# A nanobody against integration host factor subunit alpha

Target, integration host factor subunit alpha from Gammaproteobacteria: MALTKADMVEMLYEQLGLNKREAKELVESFFEEVRLALENGRDVKLSGFGNFVLRTKKERPGRNPKTGQEIPISARRVVTFRPGQKLKARVEAYAGNQQ

Starting nanobody, numbered sequentially along the chain: QVQLQESGGGLVAAGGSLRLSCAASGNNLDDFFVGWYRQAPGKERELVASIIDANLTYYADSVKGRFTISRDNAKNTVYLAMASLKPEDTAVYYCAALDLAAIAAGRSSRKRNGYWGQGTQVTVSS

Co-folded model of the target and the binder:
């Protein structure tokens, strides 16, 4: 079962004492700010959690699979999430001996 | 256990400026989402501005261009600079801080992940 934005809203409602409208507004505002930062070419660093890192993939040789014609694969910007060490340790501890 | 103390509210004429401060003690705010909320009498509380990290900021449409949120990590304080104030900005302003990393990691805890200040009144006279 995957964690969804709706699940985050419910957790915030339960943990912060916000009503559900307020919690939804907070979750949506957070992801909107992340989207805007990335769209404008800025990495997103969440200390103690991890980073959303932008990278440019270079143009490289490619091939049309139908004709065998060489066609370059164009440069593009991609987003990668890099978990921080604190998050990695928490994930490993859960998987270690959780019974 | 973060404790938040707002200051800087008061009475100001329309068109005037104020700067609110949200000082934290007990833990630093570097890893927190920090937001300013406001509540006018008879209205629901609304998010006004927020800051994550040094450069990820949000502003409600009603204050965009007039309000600026910033932080000073050395003083463990978040500021809300309010300019071109209008009578509609009259409200109690609350600072809130949220430990998103603890929630997102899914670690169950008896700790609260969110904290509120007690509020500071801003009154803008016409």
């Amino acid at each position: 079962m995957a964690l969804t934005k709706a699940d985050m809203v419910e957790m915030l409602y339960e943990q912060l004492g916000l009503n559900k409208r307020e919690a939804k507004e907070l979750v949506e505002s957070f992801f909107e700010e992340v989207r805007l930062a990335l769209e404008n070419g800025r990495d997103v660093k969440l200390s103690g959690f991890g980073n959303f890192v932008l990278r440019t993939k270079k143009e490289r040789p490619g091939r049309n699979p139908k004709t065998g014609q060489e066609i370059p694969i164009s440069a593009r910007r991609v987003v990668t999430f890099r978990p921080g060490q604190k998050l990695k340790a928490r994930v490993e501890a859960y998987a270690g001996n959780q019974q | 256990q973060v404790q938040l103390q707002e200051s800087g509210g008061g009475l100001v004429a329309a068109g005037g400026s104020l700067r609110l401060s949200c000082a934290a003690s007990g833990n630093n705010l570097d890893d927190f989402f920090v937001g300013w909320y406001r509540q006018a009498p008879g209205k629901e509380r609304e998010l006004v501005a927020s800051i994550i990290d040094a450069n990820l900021t949000y502003y409600a449409d009603s204050v965009k261009g007039r309000f600026t949120i910033s932080r000073d990590n050395a003083k463990n304080t978040v500021y809300l600079a309010m300019a071109s104030l209008k009578p509609e900005d009259t409200a109690v302003y609350y600072c809130a801080a949220l430990d998103l990393a603890a929630i997102a990691a899914g670690r169950s805890s008896r700790k609260r992940n969110g904290y509120w200040g007690q509020g500071t009144q801003v009154t803008v006279s016409s």

All structures and binding effects described here are model predictions, not experimental findings.

## The binder's CDR loops

With I52P+L56F installed in CDR2, the binder was predicted to be about equivalent to the starting design. Neither had a reliable pose on the target, so no contacts could be compared, and the starting sequence remained the working design.

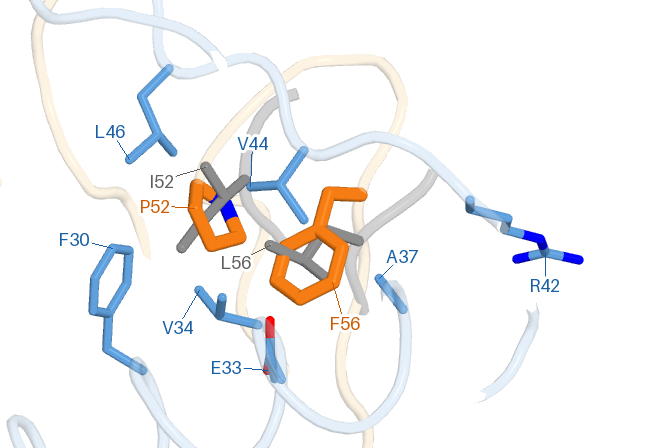
I52P+L56F near target Phe30, Val34 and Leu46, with old side chains gray, new ones orange and target residues blue. Dashes in these pictures mark polar contacts in a single prediction; only those that persist from model to model count as bonds in the text.

For L56F+Y58V, also in CDR2, the predicted outcome was essentially no change in affinity. Adding an aromatic ring at one position and removing one at another left the pose uncertain, and the pair was dropped.

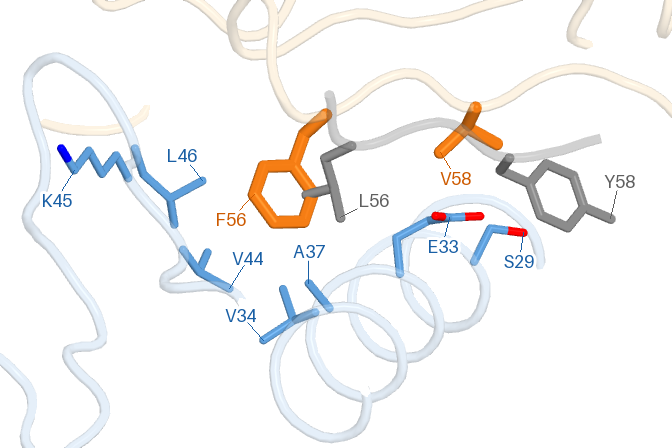
L56F+Y58V near target Ser29, Glu33 and Val34.

The mutant F33K+L98E, spanning CDR1 and CDR3, was predicted to be affinity-reducing and was discarded. It replaced two hydrophobic side chains with charges, which are costly to bury, but without a dependable pose that explanation remained a guess.

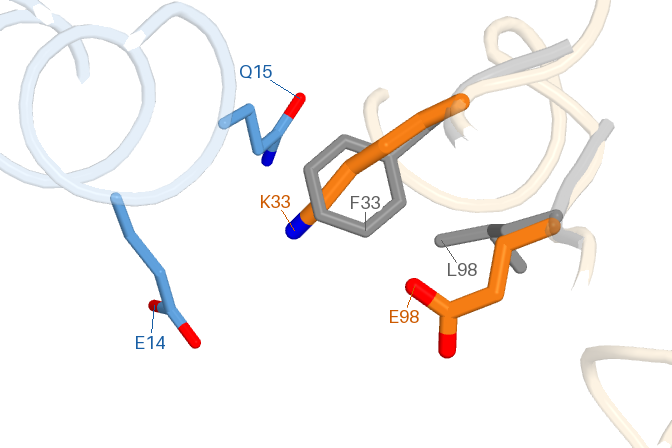
F33K+L98E near target Glu14 and Gln15, with the old binder laid onto the new pose.

With D31S in CDR1 and I103L in CDR3, the binder was expected to perform much as before. Removing a charge and reshaping an aliphatic side chain produced no settled pose, and neither mutation was kept.

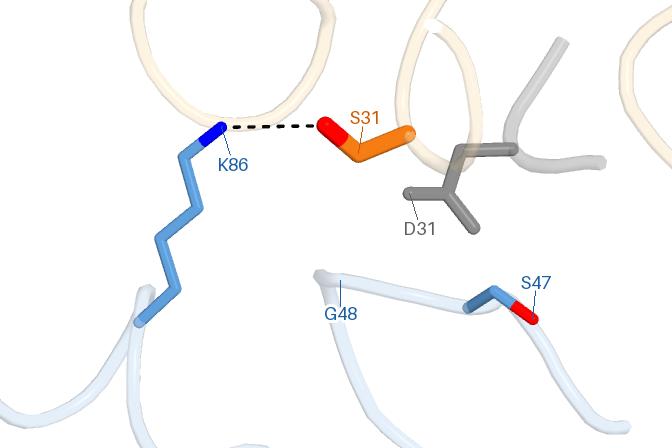
D31S near target Ser47, Gly48 and Lys86.

For I103L+A104L, in CDR3, the predicted outcome was a large gain of affinity, and this became the working design. A defined pose emerged, with Leu103 against target Met8 and Leu12, and Leu104 against target Phe30 and Phe49. The adjacent leucines plausibly anchored the loop by burying nonpolar surface. I103L had not helped alongside D31S, which pointed toward Leu104 or the two leucines together.

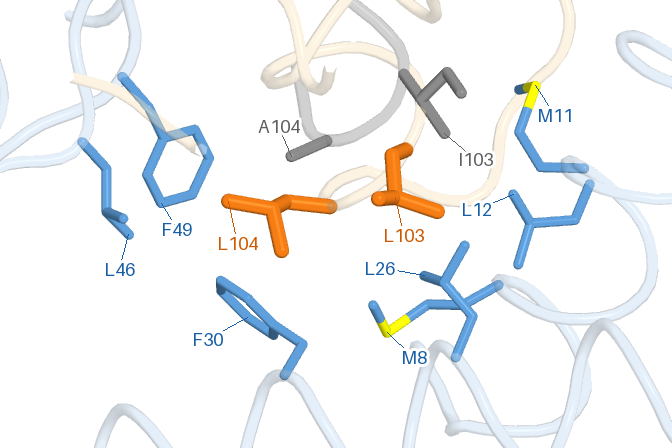
I103L+A104L among target Met8, Leu12, Phe30 and Phe49.

## The target's helices and neighboring strand

The mutant F33L+N55D was classed as affinity-enhancing in the predictions and became the working design. In CDR1, Phe33 had packed against target Leu26, whereas Leu33 only grazed Leu16 and Leu26. In CDR2, a glancing contact between Asn55 and target Arg42 became a salt bridge from Asp55. Binder Asp53 also gained contacts with target Leu46 and Ser47, while some others disappeared. Charge pairing or a better-seated CDR2 could have contributed.

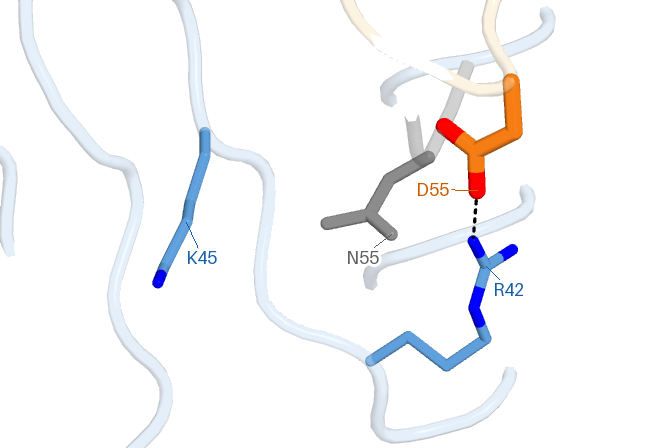
N55D beside target Arg42 and Lys45.

With S50R+N113A installed, the binder was predicted to be far inferior, and the pair was rejected. In CDR2, Ser50 had only brushed target Leu26, whereas Arg50 hydrogen-bonded to Ser29 and formed a salt bridge with Glu33. In CDR3, Ala113 retained the backbone hydrogen bond to target Gln15. However, binder Asp53 lost its packing on target Leu46, and the Asp55 salt bridge broke. Accommodating the long arginine may have displaced CDR2.

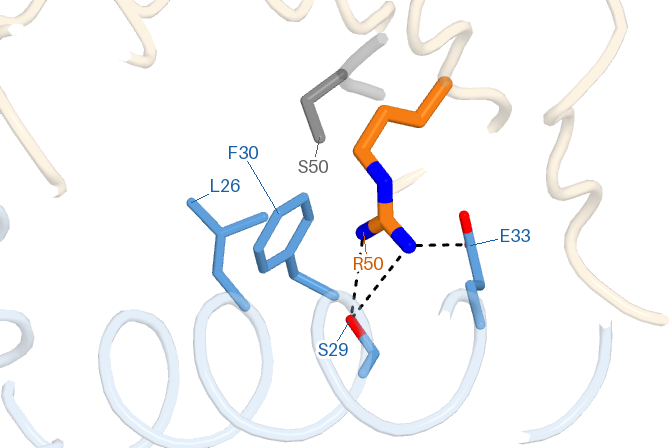
S50R near target Leu26, Ser29 and Glu33.

For L103I+S108E, in CDR3, the predicted outcome was a large loss of affinity, so neither was retained. Leu103 had packed against target Met8, Met11 and Leu12, but Ile103 reached only Met11. Glu108 lost the faint contact of Ser108 with target Arg90, despite its complementary charge. Isoleucine branches closer to the backbone than leucine and may have fitted this surface poorly.

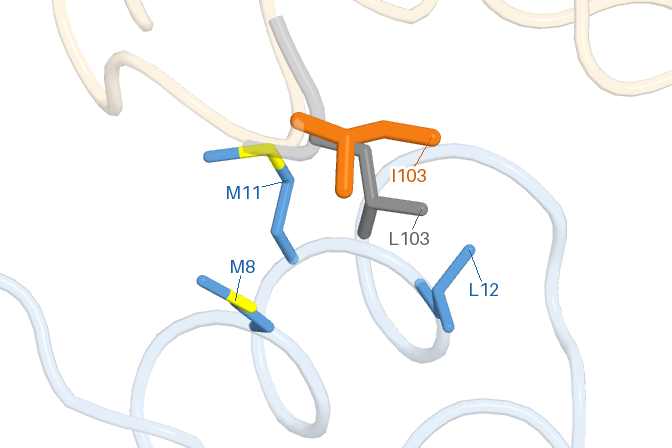
L103I beside target Met8, Met11 and Leu12.

The CDR2 mutant D53S+L56F was predicted to be affinity-enhancing and became the working design. Leu56 had packed on target Phe30 and Glu33, and Phe56 extended this to Val34, Val44 and Leu46. Ser53 gave up the packing of Asp53 on target Leu46, but hydrogen-bonded to the backbone of Lys45 as well as Ser47. Broader burial and a small hydroxyl suited to the strand apparently outweighed two lost salt bridges, including that of Asp55. L56F had brought no benefit in the earlier mutants, perhaps because they lacked a CDR3 anchor.

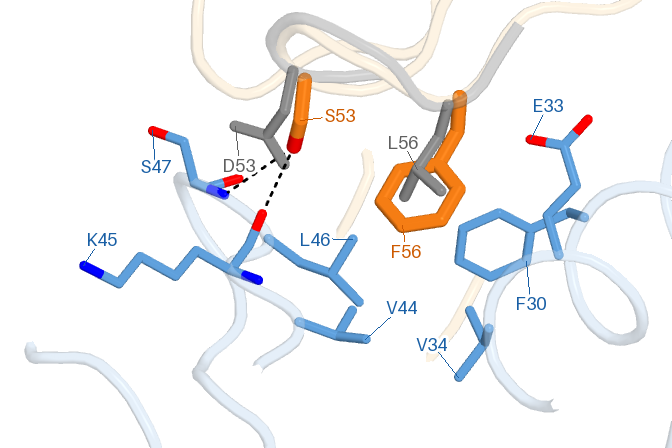
D53S+L56F against target Phe30, Val34 and the stretch from Val44 to Ser47.

With F56E+D99Y installed, the binder was expected to be much inferior, and the working design stood. Glu56 replaced the extensive packing of Phe56 with marginal contacts to target Glu33, Ala37, Asp43 and Val44. In CDR3, Tyr99 lost the salt bridge from Asp99 to target Lys86 and found no stable partner. Placing a carboxylate near hydrophobic and acidic residues was probably unfavorable, although either mutation could have caused the decline.

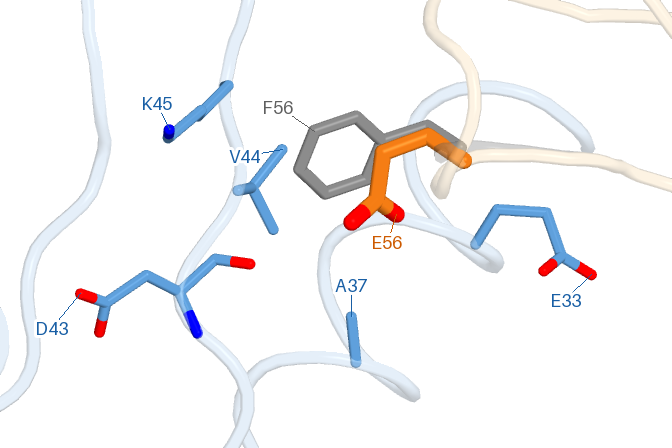
F56E near target Glu33, Asp43 and Val44, with the old binder laid onto the new pose.

For L33N+R112K, the predicted outcome was a large loss of affinity, and the pair was discarded. Leu33 packed on target Leu26 in the working design, while Asn33 made no steady contact. In CDR3, Lys112 skimmed target Gln15 just as Arg112 had. The likelier cause was therefore the polar amide, a poor partner for leucine.

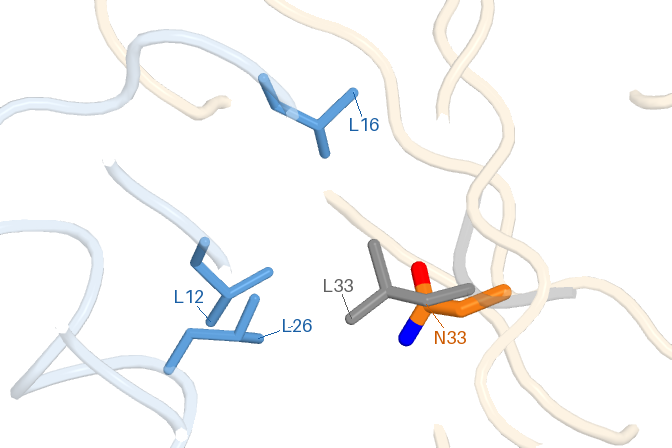
L33N near target Leu12, Leu16 and Leu26.

## CDR3 and the surface from Met8 to Arg90

The CDR3 mutant R107Y+G114A was predicted to be roughly affinity-neutral and was not adopted. Tyr107 exchanged the salt bridge between Arg107 and target Glu14 for packing on Arg90. Ala114 packed on target Gln15 and Leu16, replacing a backbone hydrogen bond to Gln15. Binder Ala101 and Gly106 lost their backbone bonds to target Arg90, so new packing seemed to balance lost polar contacts.

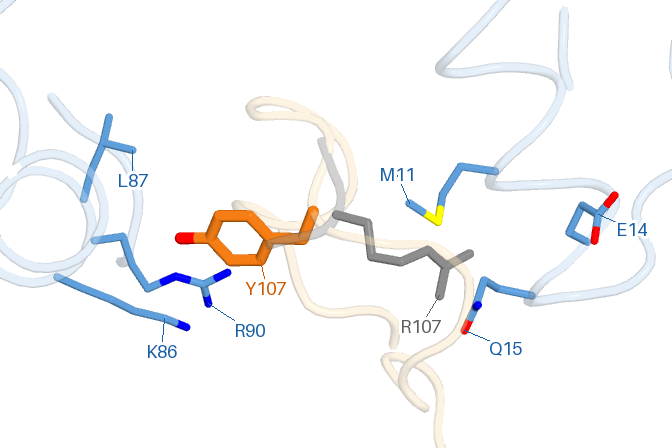
R107Y near target Glu14 and Arg90.

With L33Q+L104G installed, the binder was predicted to be far inferior, and both were rejected. Gln33 kept only a trace of the leucine's contact with target Leu26. Gly104, having no side chain, lost all packing on target Met8, Phe30 and Phe49. Two hydrophobic contacts were thus weakened at once, and glycine may also have loosened CDR3.

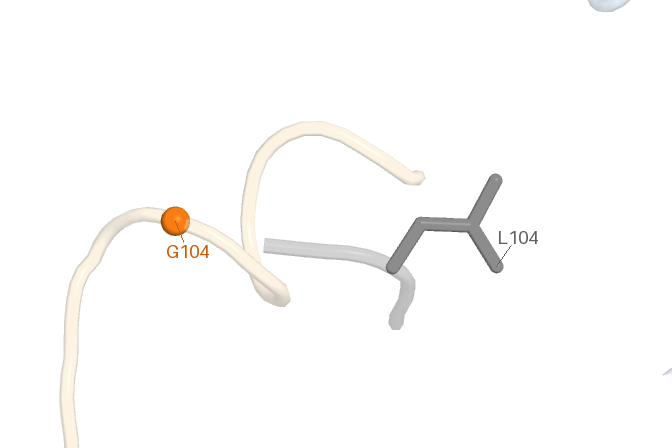
L104G, with the old binder laid onto the new pose and no target residue close enough to draw.

For D30A+A102E, the predicted outcome was little change in affinity, leaving the working design in place. In CDR1, Ala30 grazed target Ser47 as Asp30 had. Ala102 had lightly touched target Met11 and Arg90, and Glu102 formed a salt bridge with Arg90. The cost of stripping water from the charges, or a lost hydrogen bond from binder Ser53 to target Ser47, may have canceled any benefit.

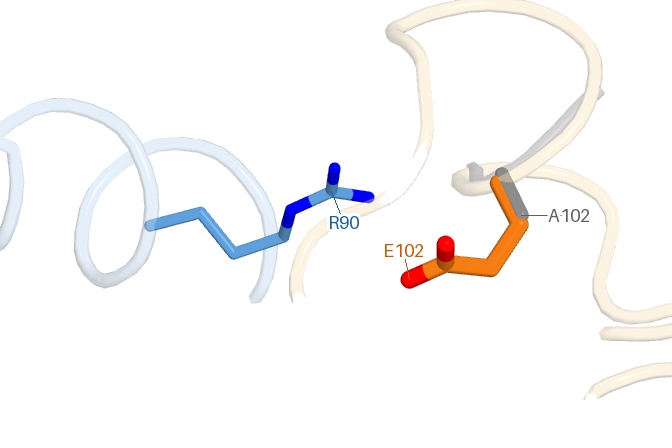
A102E beside target Arg90.

The CDR3 mutant A96T+N113S was classed as affinity-reducing in the predictions and was dropped. Thr96 lost the slight contact of Ala96 with target Leu16, while Ser113 kept the backbone bond to target Gln15 and added packing there. These local changes explained little. Farther away, binder Ser53 lost both hydrogen bonds to the target backbone, suggesting that the pose had shifted.

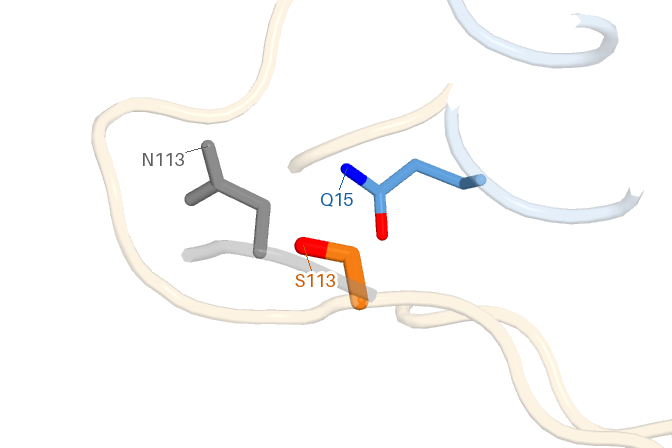
N113S beside target Gln15.

With L98I+L104M installed, the binder was expected to be inferior, and the pair was not kept. Ile98 retained packing on target Gln15 and Leu16 but lost Leu12. Met104 kept the three partners of Leu104 and added target Phe31. The extra reach evidently did not compensate, perhaps because methionine is more flexible or because isoleucine fitted less well at 98.

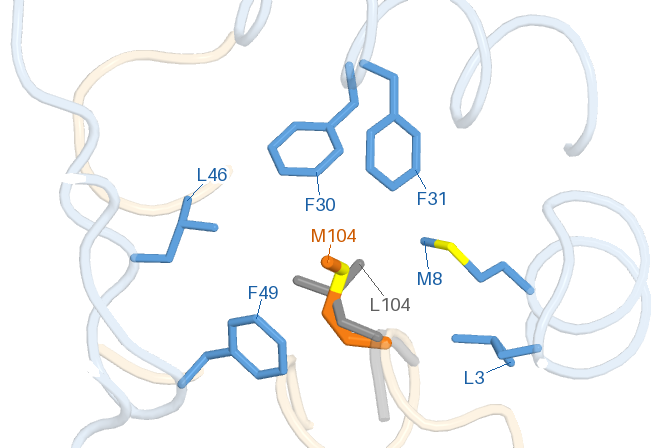
L104M among target Met8, Phe30, Phe31 and Phe49.

For R107L+G114A, the predicted outcome was no appreciable change in affinity, and the working design stayed. Leu107 gave up the salt bridge to target Glu14 for packing and a backbone hydrogen bond to Arg90. Ala114 again traded its backbone bond to target Gln15 for packing, and binder Ala101 and Gly106 again released Arg90. As with Tyr107, this region seemed to accept alternative arrangements.

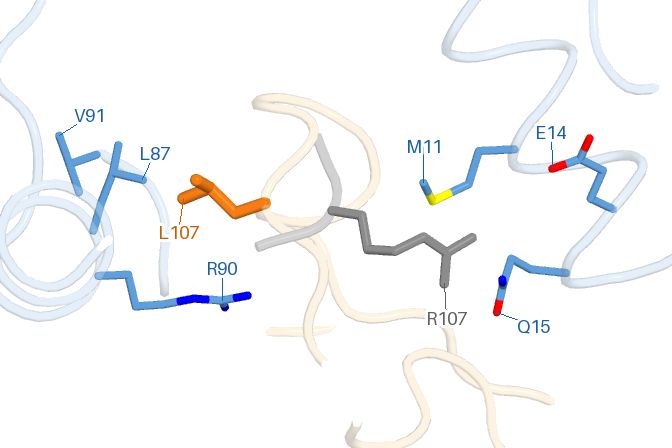
R107L near target Glu14, Leu87 and Arg90.

The mutant D30E+L104A was predicted to be affinity-reducing and was rejected. Glu30 packed on target Ser47, which Asp30 had only grazed, but Ala104 retained just target Phe49, losing Met8 and Phe30. Since position 30 had tolerated alanine, an underfilled hydrophobic site at 104 was the more plausible cause.

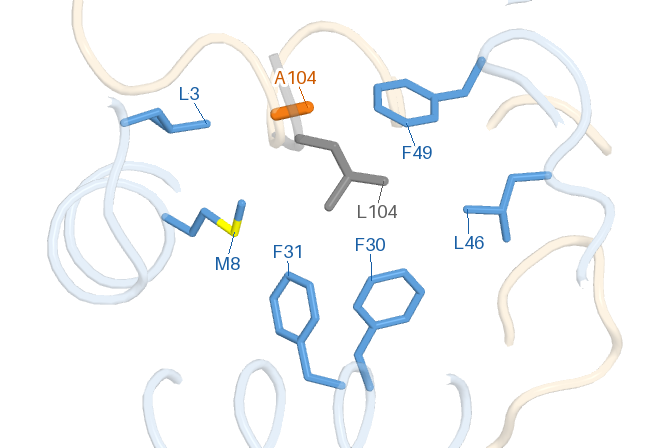
L104A near target Met8, Phe30 and Phe49.

## The whole interface

The best design overall carried F33L+D53S+N55D+L56F+I103L+A104L. It had a confidently modelled interface and was predicted to bind far better than the starting nanobody.

Final sequence: QVQLQESGGGLVAAGGSLRLSCAASGNNLDDFLVGWYRQAPGKERELVASIISADFTYYADSVKGRFTISRDNAKNTVYLAMASLKPEDTAVYYCAALDLAALLAGRSSRKRNGYWGQGTQVTVSS

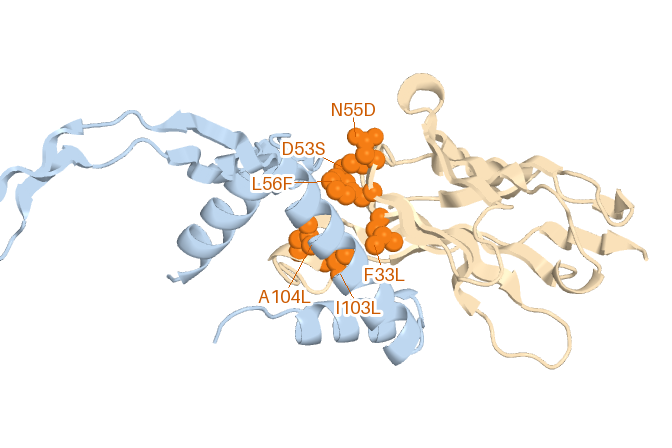
The final complex, with the target pale blue, the binder pale orange and side chains that differ from the start as orange spheres.

The predictions favored hydrophobic side chains of the right shape. In CDR3, binder Leu103 and Leu104 covered target Met8, Met11, Leu12, Phe30 and Phe49, while Leu98 met Leu12, Gln15 and Leu16. In CDR2, the aromatic Phe56 spanned target Phe30, Val34, Val44 and Leu46, beside a small Ser53 bonded to the backbone of Lys45 and Ser47. In CDR1, nonpolar Leu33 faced target Leu26. Binder Asp31 and Asp99 supplied acidic partners for target Lys86, and positions 30, 102, 107 and 114 appeared tolerant.

Because mutations came in pairs, individual preferences remained inferences. The predictions argued against polar or charged residues at 33 and 56, isoleucine at 98 or 103, glycine, alanine or methionine at 104, and a bulky arginine at 50. Above all, they favored preserving the hydrophobic packing over adding salt bridges around it.